The target is a bacterial protein of the PD-(D/E)XK nuclease superfamily, possibly a single domain of it: MVAASGVKVQSEVLTSRGRIDLVVMTAHTTWIMEFKCGQSAEAGLRQIYEKGYADRYRGLGKKLMLMGIGFDSGKRCVSGWRMEATNDGNGHK

The starting binder is an antibody Fv with a heavy chain (HC) and a light chain (LC), each numbered sequentially: VH: QVQLQQSGPELVRPGVSVKISCKGSGYTFTDYEMHWVKQSHAESLEWIGVILPQLNLINYNQKFKDKATMTVDISSSTAYLELARLTSEDSAIYYCARQDISTNALEYWGQGTLVTVSS VL: DIVMTQTPKFLLVSAGDKVTITCKASQSVDKYLTWYQQKPGQSPKLLIYYASKRHTGVPDRFTGSGYGTDFTFTISTVQAEDLAVYFCQQSLETPYTFGGGTKVEIK

The two are predicted to dock like this:
Amino acid sequence: MVAASGVKVQSEVLTSRGRIDLVVMTAHTTWIMEFKCGQSAEAGLRQIYEKGYADRYRGLGKKLMLMGIGFDSGKRCVSGWRMEATNDGNGHK
Amino acid sequence: QVQLQQSGPELVRPGVSVKISCKGSGYTFTDYEMHWVKQSHAESLEWIGVILPQLNLINYNQKFKDKATMTVDISSSTAYLELARLTSEDSAIYYCARQDISTNALEYWGQGTLVTVSS
Amino acid sequence: DIVMTQTPKFLLVSAGDKVTITCKASQSVDKYLTWYQQKPGQSPKLLIYYASKRHTGVPDRFTGSGYGTDFTFTISTVQAEDLAVYFCQQSLETPYTFGGGTKVEIK
Repeated sequence: MVAASGVKVQSEVLTSRGRIDLVVMTAHTTWIMEFKCGQSAEAGLRQIYEKGYADRYRGLGKKLMLMGIGFDSGKRCVSGWRMEATNDGNGHK
Repeated sequence: QVQLQQSGPELVRPGVSVKISCKGSGYTFTDYEMHWVKQSHAESLEWIGVILPQLNLINYNQKFKDKATMTVDISSSTAYLELARLTSEDSAIYYCARQDISTNALEYWGQGTLVTVSS
Repeated sequence: DIVMTQTPKFLLVSAGDKVTITCKASQSVDKYLTWYQQKPGQSPKLLIYYASKRHTGVPDRFTGSGYGTDFTFTISTVQAEDLAVYFCQQSLETPYTFGGGTKVEIK
């Protein structure tokens, strides 16, 4: 956890429908991230939607960013990412 | 309002490096991808790469991997493009552009930085 | 890399004419096709995103259509201020690639 930077990081967050790989919380934004090895970044994003991982973070007055991240295990690097913003019911633009 | 202000034109000799800046204002700098685009002439746009400042994630067009280095300074909300070992083929206008998430497109562009490499 | 083939490269038209520009992708880019306008001495400006959606403030005379590999951009009644180079760009997969541009001039 990186509390000293004003950024909070939580890994492997349990929900009723699965486990979120990574949640990063800044002053302005909550990032929900799913990593996929051997699959596309879109597959990670699809899982966030299908599992409803954003539900517990809605209504907190912060921007909510959903992010699928592809990982190339052969090169040991991020192969790409896909982001979508979702607005909670109040305060979104 | 969102603005991307780039550093001024560069006139340089072959073999040196140049570092272009792009200061973002009017938005949360760390939440958005910054892209870099090269324009060699009026009908030639090439994507150099993208950097996501919050996570320091970078993806280069392979064509530019050995030419370009993208960095950010979060404290000043500034993105940088460094071009190494310049040749005449690097003479171009270089743009920074912010991707808007809802459109998946480059909605905001800097004014461009002209780099001229002359003997 | 996905190659974007944009035609024509040049159009000389009269005010009031219809302009049609096509962009063909070497493989499917789904709906992830964007059109930009670049007026002389200016940065590119976003016109159409997701193949057919007009960006805020873009006049109705600008339209886009297509899906997959074949995309069309139209100016229904061209005006003098539409003198520009127009570019398509795919954003499905990196490296994101642009078409070769279409220069539109008004006689």

The site lies mainly on the target's β-strands and includes V24, T29, W31, M33, K63, M65, M67 and the stretch from V78 to A85, along with loop residues T26 and H28. All structures and binding effects here are computed, not measured, and may be mistaken. Each variant is built on the best design so far, called the current lead, which at first is the starting Fv.

## Variant 1

This variant combines HC D31P, HC V50D, LC Y32F and LC L92A. HC D31 contacts target W31, hydrogen-bonds to T29 and forms a salt bridge with K63. HC V50 rests on target W81, LC Y32 grazes target R82, and LC L92 has no lasting contact. Would these mutations help or hurt the interaction?

Result: Hurt, and badly, in the prediction. No reliable complex emerges, and the variant is dropped. Losing a salt bridge and placing a charge against tryptophan are both plausible causes, but they cannot be separated here.

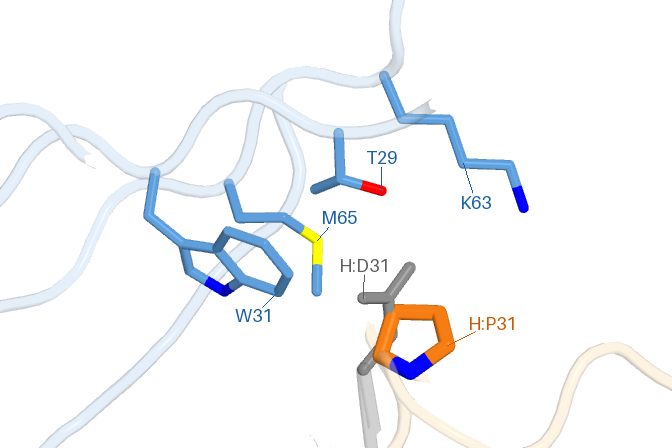
HC D31P near target T29, W31, K63 and M65, with the old side chain gray, the new one orange and target residues blue. In every panel, a dashed line is a polar contact in that particular model; a bond that most other predictions lack is treated as absent in the text.

## Variant 2

HC L55, in CDR-H2, lies against target M33 and M67. True or false: with HC L55E, the binder no longer binds as well as the current lead.

Result: True, it is predicted to bind far less well, with no dependable pose, so the lead stands. Methionines probably offer a carboxylate nothing to replace the water it must shed.

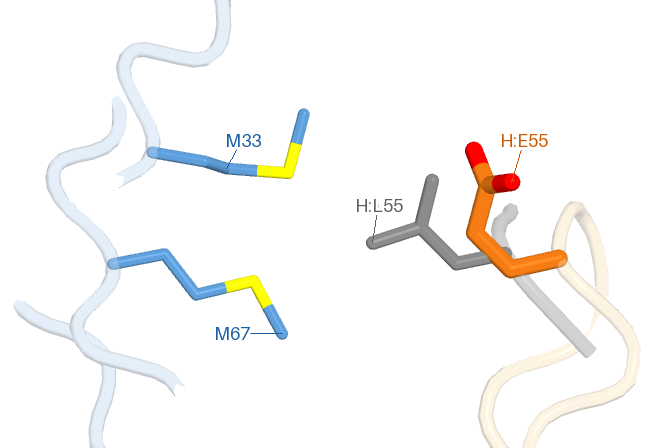
HC L55E laid onto the earlier design's pose, beside target M33 and M67.

## Variant 3

HC L52, also in CDR-H2, nestles among target W31, M67, W81 and M83. Would the binder bind better or worse after HC L52T?

Result: Much worse, the prediction says. The complex becomes uncertain, and leucine stays. Threonine is shorter and partly polar, so it likely underfills this hydrophobic patch.

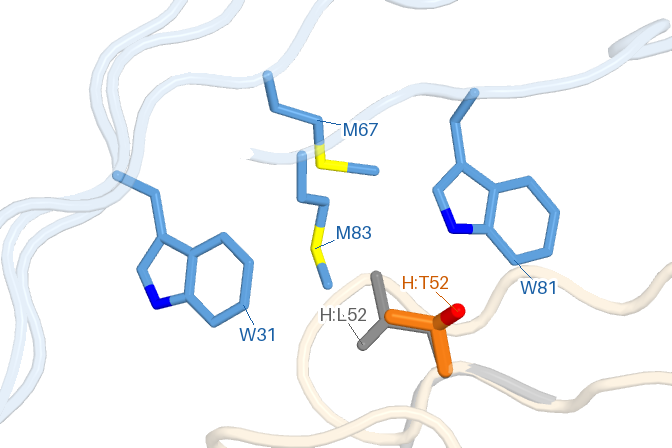
HC L52T laid onto the earlier design's pose, among target W31, M67, W81 and M83.

## Variant 4

HC L52S replaces the same leucine, between the target's tryptophans and methionines. How would you describe its impact on binding?

Result: Strongly negative, most likely. Again no convincing pose is modelled, and the mutation is discarded. Serine offers even less nonpolar surface than threonine, and together they suggest that this position needs hydrophobic bulk.

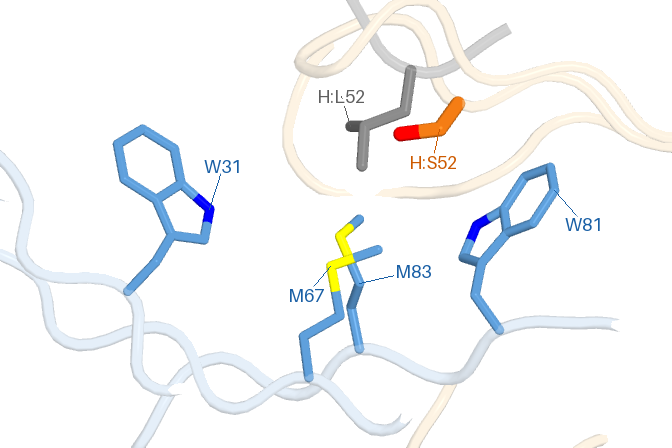
HC L52S with target W31, M67, W81 and M83.

## Variant 5

HC L55Y puts an aromatic residue where leucine meets target M33 and M67. Is its effect on affinity enhancing, neutral or detrimental?

Result: Highly detrimental, as computed, and the lead is unchanged. Without a trustworthy pose the cause is unclear, but tyrosine's hydroxyl may end up in nonpolar surroundings with no partner.

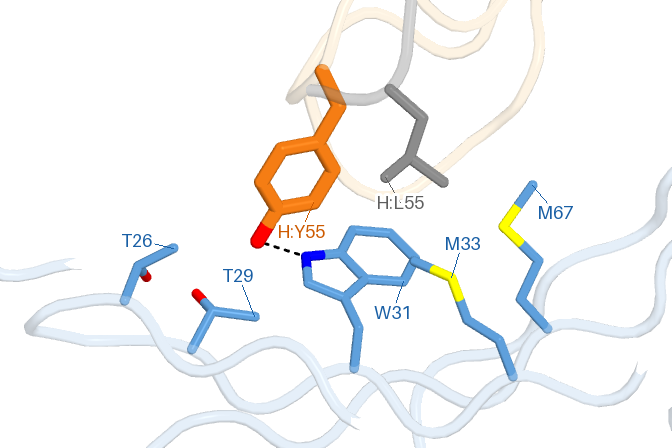
HC L55Y with target T26, T29, W31, M33 and M67.

## Variant 6

LC Y32, in CDR-L1, only brushes target R82. Does LC Y32S disrupt association with the target?

Result: No, predicted association is essentially unaffected, and the mutation is not kept. Serine makes no persistent contact, so the ring apparently contributes little.

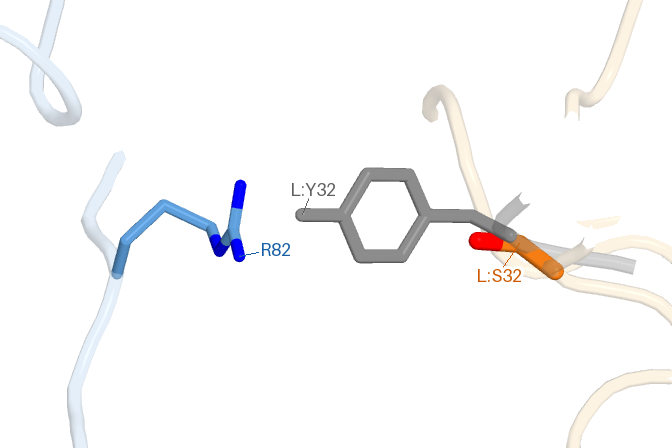
LC Y32S near target R82.

## Variant 7

Here HC D31L, E33F, Q54S and L57R come together. HC D31 engages target T29, W31 and K63, while HC E33 hydrogen-bonds to target W81 and touches M83. HC Q54 leans on target W31, and HC L57 on W81. Would this set help or hurt?

Result: Hurt, severely, by prediction. The variant has no credible pose and is set aside. Both acidic partners of the target are gone and a charge arrives beside W81, so several explanations compete.

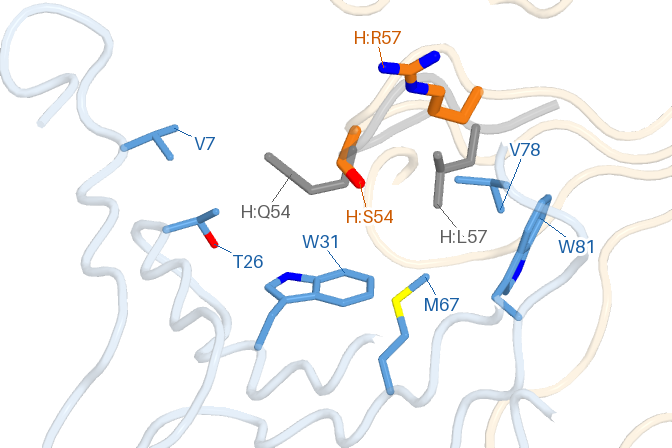
HC L57R and Q54S laid onto the earlier design's pose, with target residues including W31, M67, V78 and W81.

## Variant 8

The mutations are HC L52G, L57S and I101F, plus LC Y32F. HC L52 sits among target W31, M67, W81 and M83, and HC L57 touches W81. HC I101, in CDR-H3, covers target M65, M83, E84 and A85, and LC Y32 skims R82. True or false: this variant binds less well than the current lead.

Result: True, its predicted binding is far poorer and its pose unresolved, so it is dropped. Given variants 3 and 4, removing the HC L52 side chain may be enough to explain this, which leaves the other mutations unjudged.

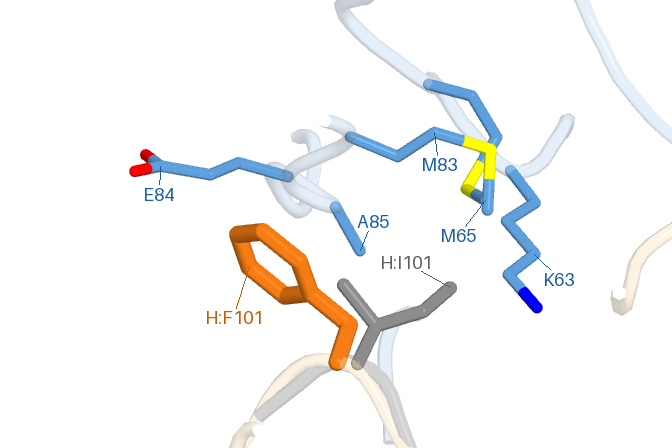
HC I101F laid onto the earlier design's pose, with target K63, M65, M83, E84 and A85.

## Variant 9

This variant carries HC L55I, HC I101V, LC Y32F and LC L92R. HC L55 meets target M33 and M67, and HC I101 meets M65, M83, E84 and A85. LC Y32 barely reaches the target, and LC L92 has no stable contact. Would binding be better or worse?

Result: Neither, it is expected to be similar, and the lead stays. HC I55 retains only target M33, HC V101 retains M83 and A85, and LC F32 has no regular partner. LC R92 gains a salt bridge to target E42 and a backbone hydrogen bond to R82, but also sits near R82's positive charge. The gains and losses may cancel, or all may be small.

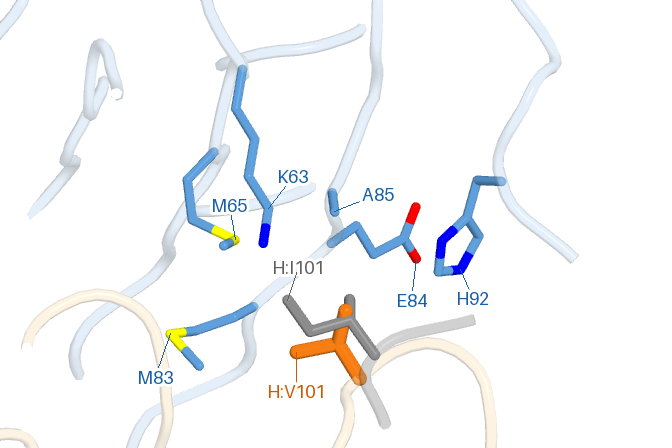
HC I101V with target residues including K63, M65, M83, E84 and A85.

## Variant 10

HC L55F replaces the leucine lying on target M33 and M67. How would you describe its impact on binding?

Result: Strongly positive, most likely, and this variant becomes the current lead. HC F55 keeps both methionines and adds target V24 and W31, although HC L52 loses touch with W31. The nonpolar ring seems to fill the patch more completely. Tyrosine differs only by its hydroxyl, which points to that group as the liability in variant 5.

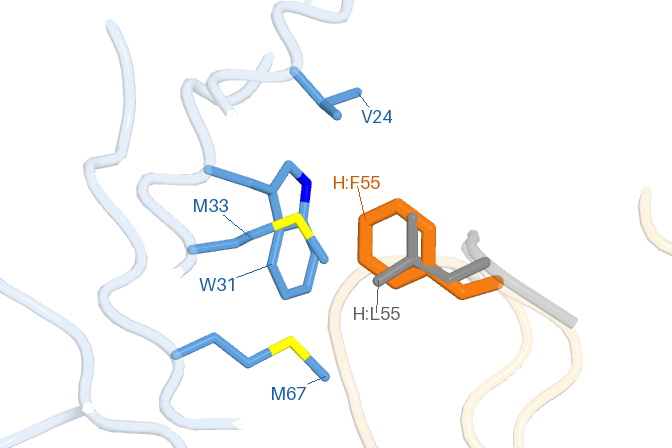
HC L55F with target V24, W31, M33 and M67.

## Variant 11

In the current lead, LC L92 in CDR-L3 makes a backbone hydrogen bond to target R82. Is LC L92H enhancing, neutral or detrimental?

Result: Neutral, as modelled, so it is not adopted. Histidine keeps the same bond, which presumably depends little on the side chain.

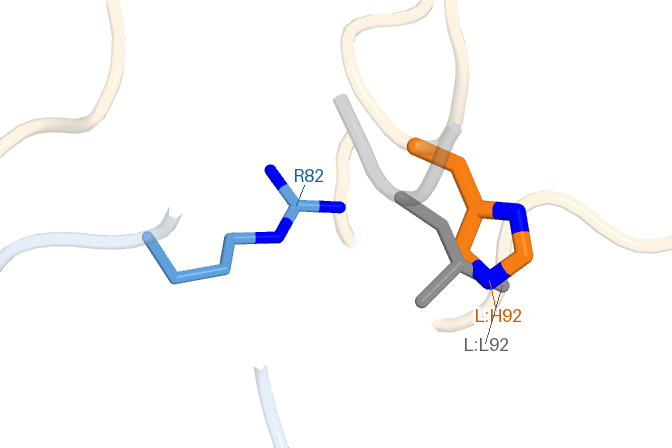
LC L92H beside target R82.

## Variant 12

HC I101V, now on its own, trims the side chain covering target M65, M83, E84 and A85. Does it disrupt association?

Result: No, computed association is about the same, and isoleucine stays. Valine holds target M83 and A85 but loses M65 and E84, while HC L52 regains W31. The lost contacts appear dispensable.

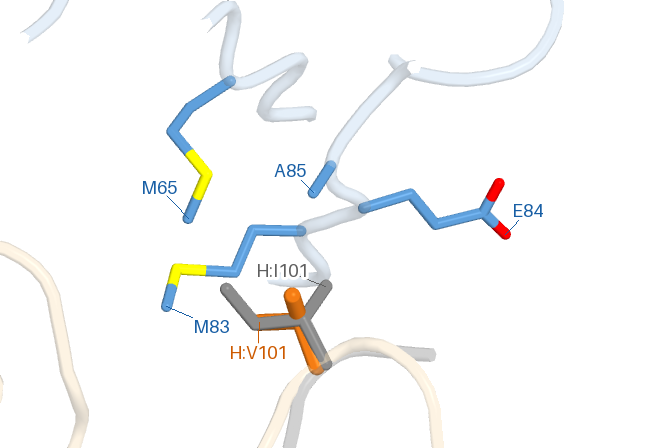
HC I101V with target M65, M83, E84 and A85.

## Variant 13

This set is HC D31M, Q54N, F55L and I58F. HC D31 engages target T29, W31 and K63, and HC Q54 touches W31. HC F55 spans target V24, W31, M33 and M67, and HC I58 grazes W81. Would the set help or hurt?

Result: Hurt, greatly, according to the prediction. No reliable pose remains, and the lead stands. Undoing variant 10 probably contributes, but the starting design has a defined interface with leucine there. Another change is likely involved, perhaps the loss of the salt bridge to target K63.

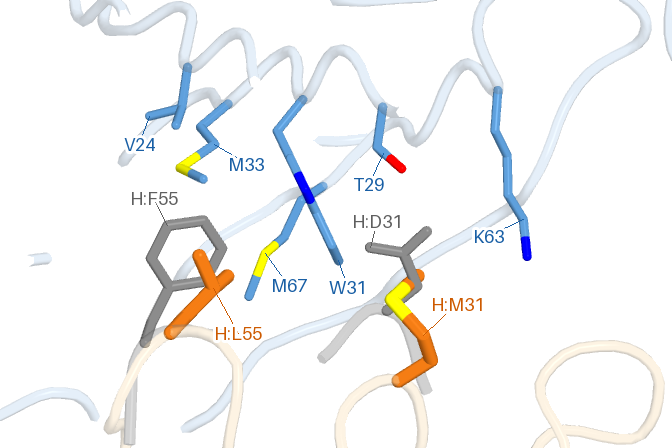
HC D31M and F55L with target V24, T29, W31, M33, K63 and M67.

## Variant 14

HC I58 makes only glancing contact with target W81. True or false: with HC I58T, the binder no longer binds as well as the current lead.

Result: False; it is predicted to bind about as well, and the mutation is not carried forward. Threonine is just as marginal to the interface, which likely explains the tolerance. Elsewhere, HC L52 recovers target W31, and LC S91 loses a backbone hydrogen bond to target R82.

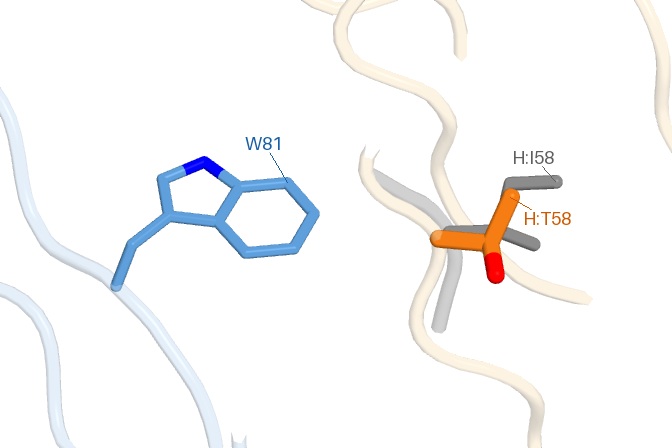
HC I58T near target W81.

## Variant 15

This variant combines HC T28I, N59L and N104Q with LC L92H. HC T28 rests on target H28, and HC N59 on W81. HC N104 scarcely touches target R82, to which LC L92 makes its backbone hydrogen bond. Would binding be better or worse?

Result: Better, in the prediction, and all four mutations enter the current lead. HC I28 still meets target H28, HC L59 adds S79 to its W81 contact, and HC Q104 hydrogen-bonds to the backbone of target M83. LC H92 keeps its bond, and HC L52 again touches target W31. Since LC L92H alone is neutral, the gain probably comes from the HC mutations, through added nonpolar surface or glutamine's longer reach, but none is tested singly.

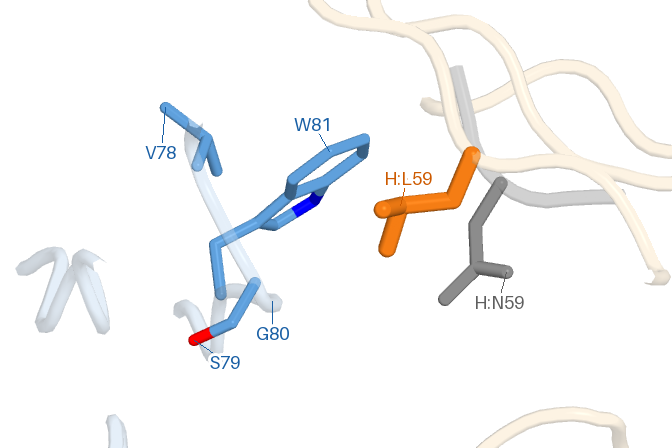
HC N59L with target V78, S79, G80 and W81.

## Variant 16

HC F55L, by itself, replaces the ring lying across target V24, W31, M33 and M67. How would you describe its impact on binding?

Result: Negative, most likely, so phenylalanine stays. Leucine keeps target M33 and M67 and picks up M1, but loses V24 and W31. LC Y32 also settles against target R82. The new contacts apparently do not make up for the ring, in agreement with variant 10.

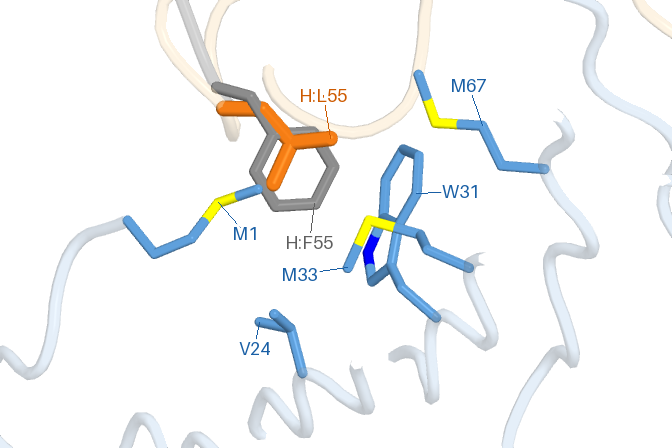
HC F55L with target M1, V24, W31, M33 and M67.

## What this target wants

The best design overall is variant 15, carrying HC T28I, L55F, N59L and N104Q and LC L92H: VH: QVQLQQSGPELVRPGVSVKISCKGSGYIFTDYEMHWVKQSHAESLEWIGVILPQFNLILYNQKFKDKATMTVDISSSTAYLELARLTSEDSAIYYCARQDISTQALEYWGQGTLVTVSS VL: DIVMTQTPKFLLVSAGDKVTITCKASQSVDKYLTWYQQKPGQSPKLLIYYASKRHTGVPDRFTGSGYGTDFTFTISTVQAEDLAVYFCQQSHETPYTFGGGTKVEIK

Its interface is modelled with confidence, and it is predicted to bind far better than the starting Fv.

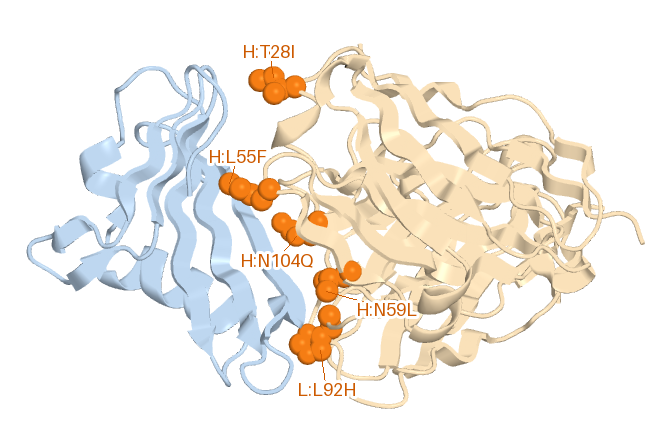
The whole final complex, with the target pale blue, the binder pale orange and side chains that differ from the start as orange spheres.

The predictions favor a hydrophobic CDR-H2 against the target's exposed tryptophans and methionines. The clearest preferences are leucine at HC 52, among target W31, M67, W81 and M83, and phenylalanine at HC 55, across V24, W31, M33 and M67. HC V50, L57 and L59 add nonpolar cover on target W81, and HC 101 can meet M83 and A85 with either isoleucine or valine.

Polar contacts surround this core: HC D31 with target T29 and K63, HC Y32 with K63, HC E33 with W81, and HC Q104 with the M83 backbone. These look worth keeping, though none is tested alone. The predictions also favor HC I28, L59 and Q104 as a group, while LC 32, LC 92 and HC 58 tolerate the single substitutions tried. Above all, they argue against small polar residues at HC 52, and against glutamate or tyrosine at HC 55.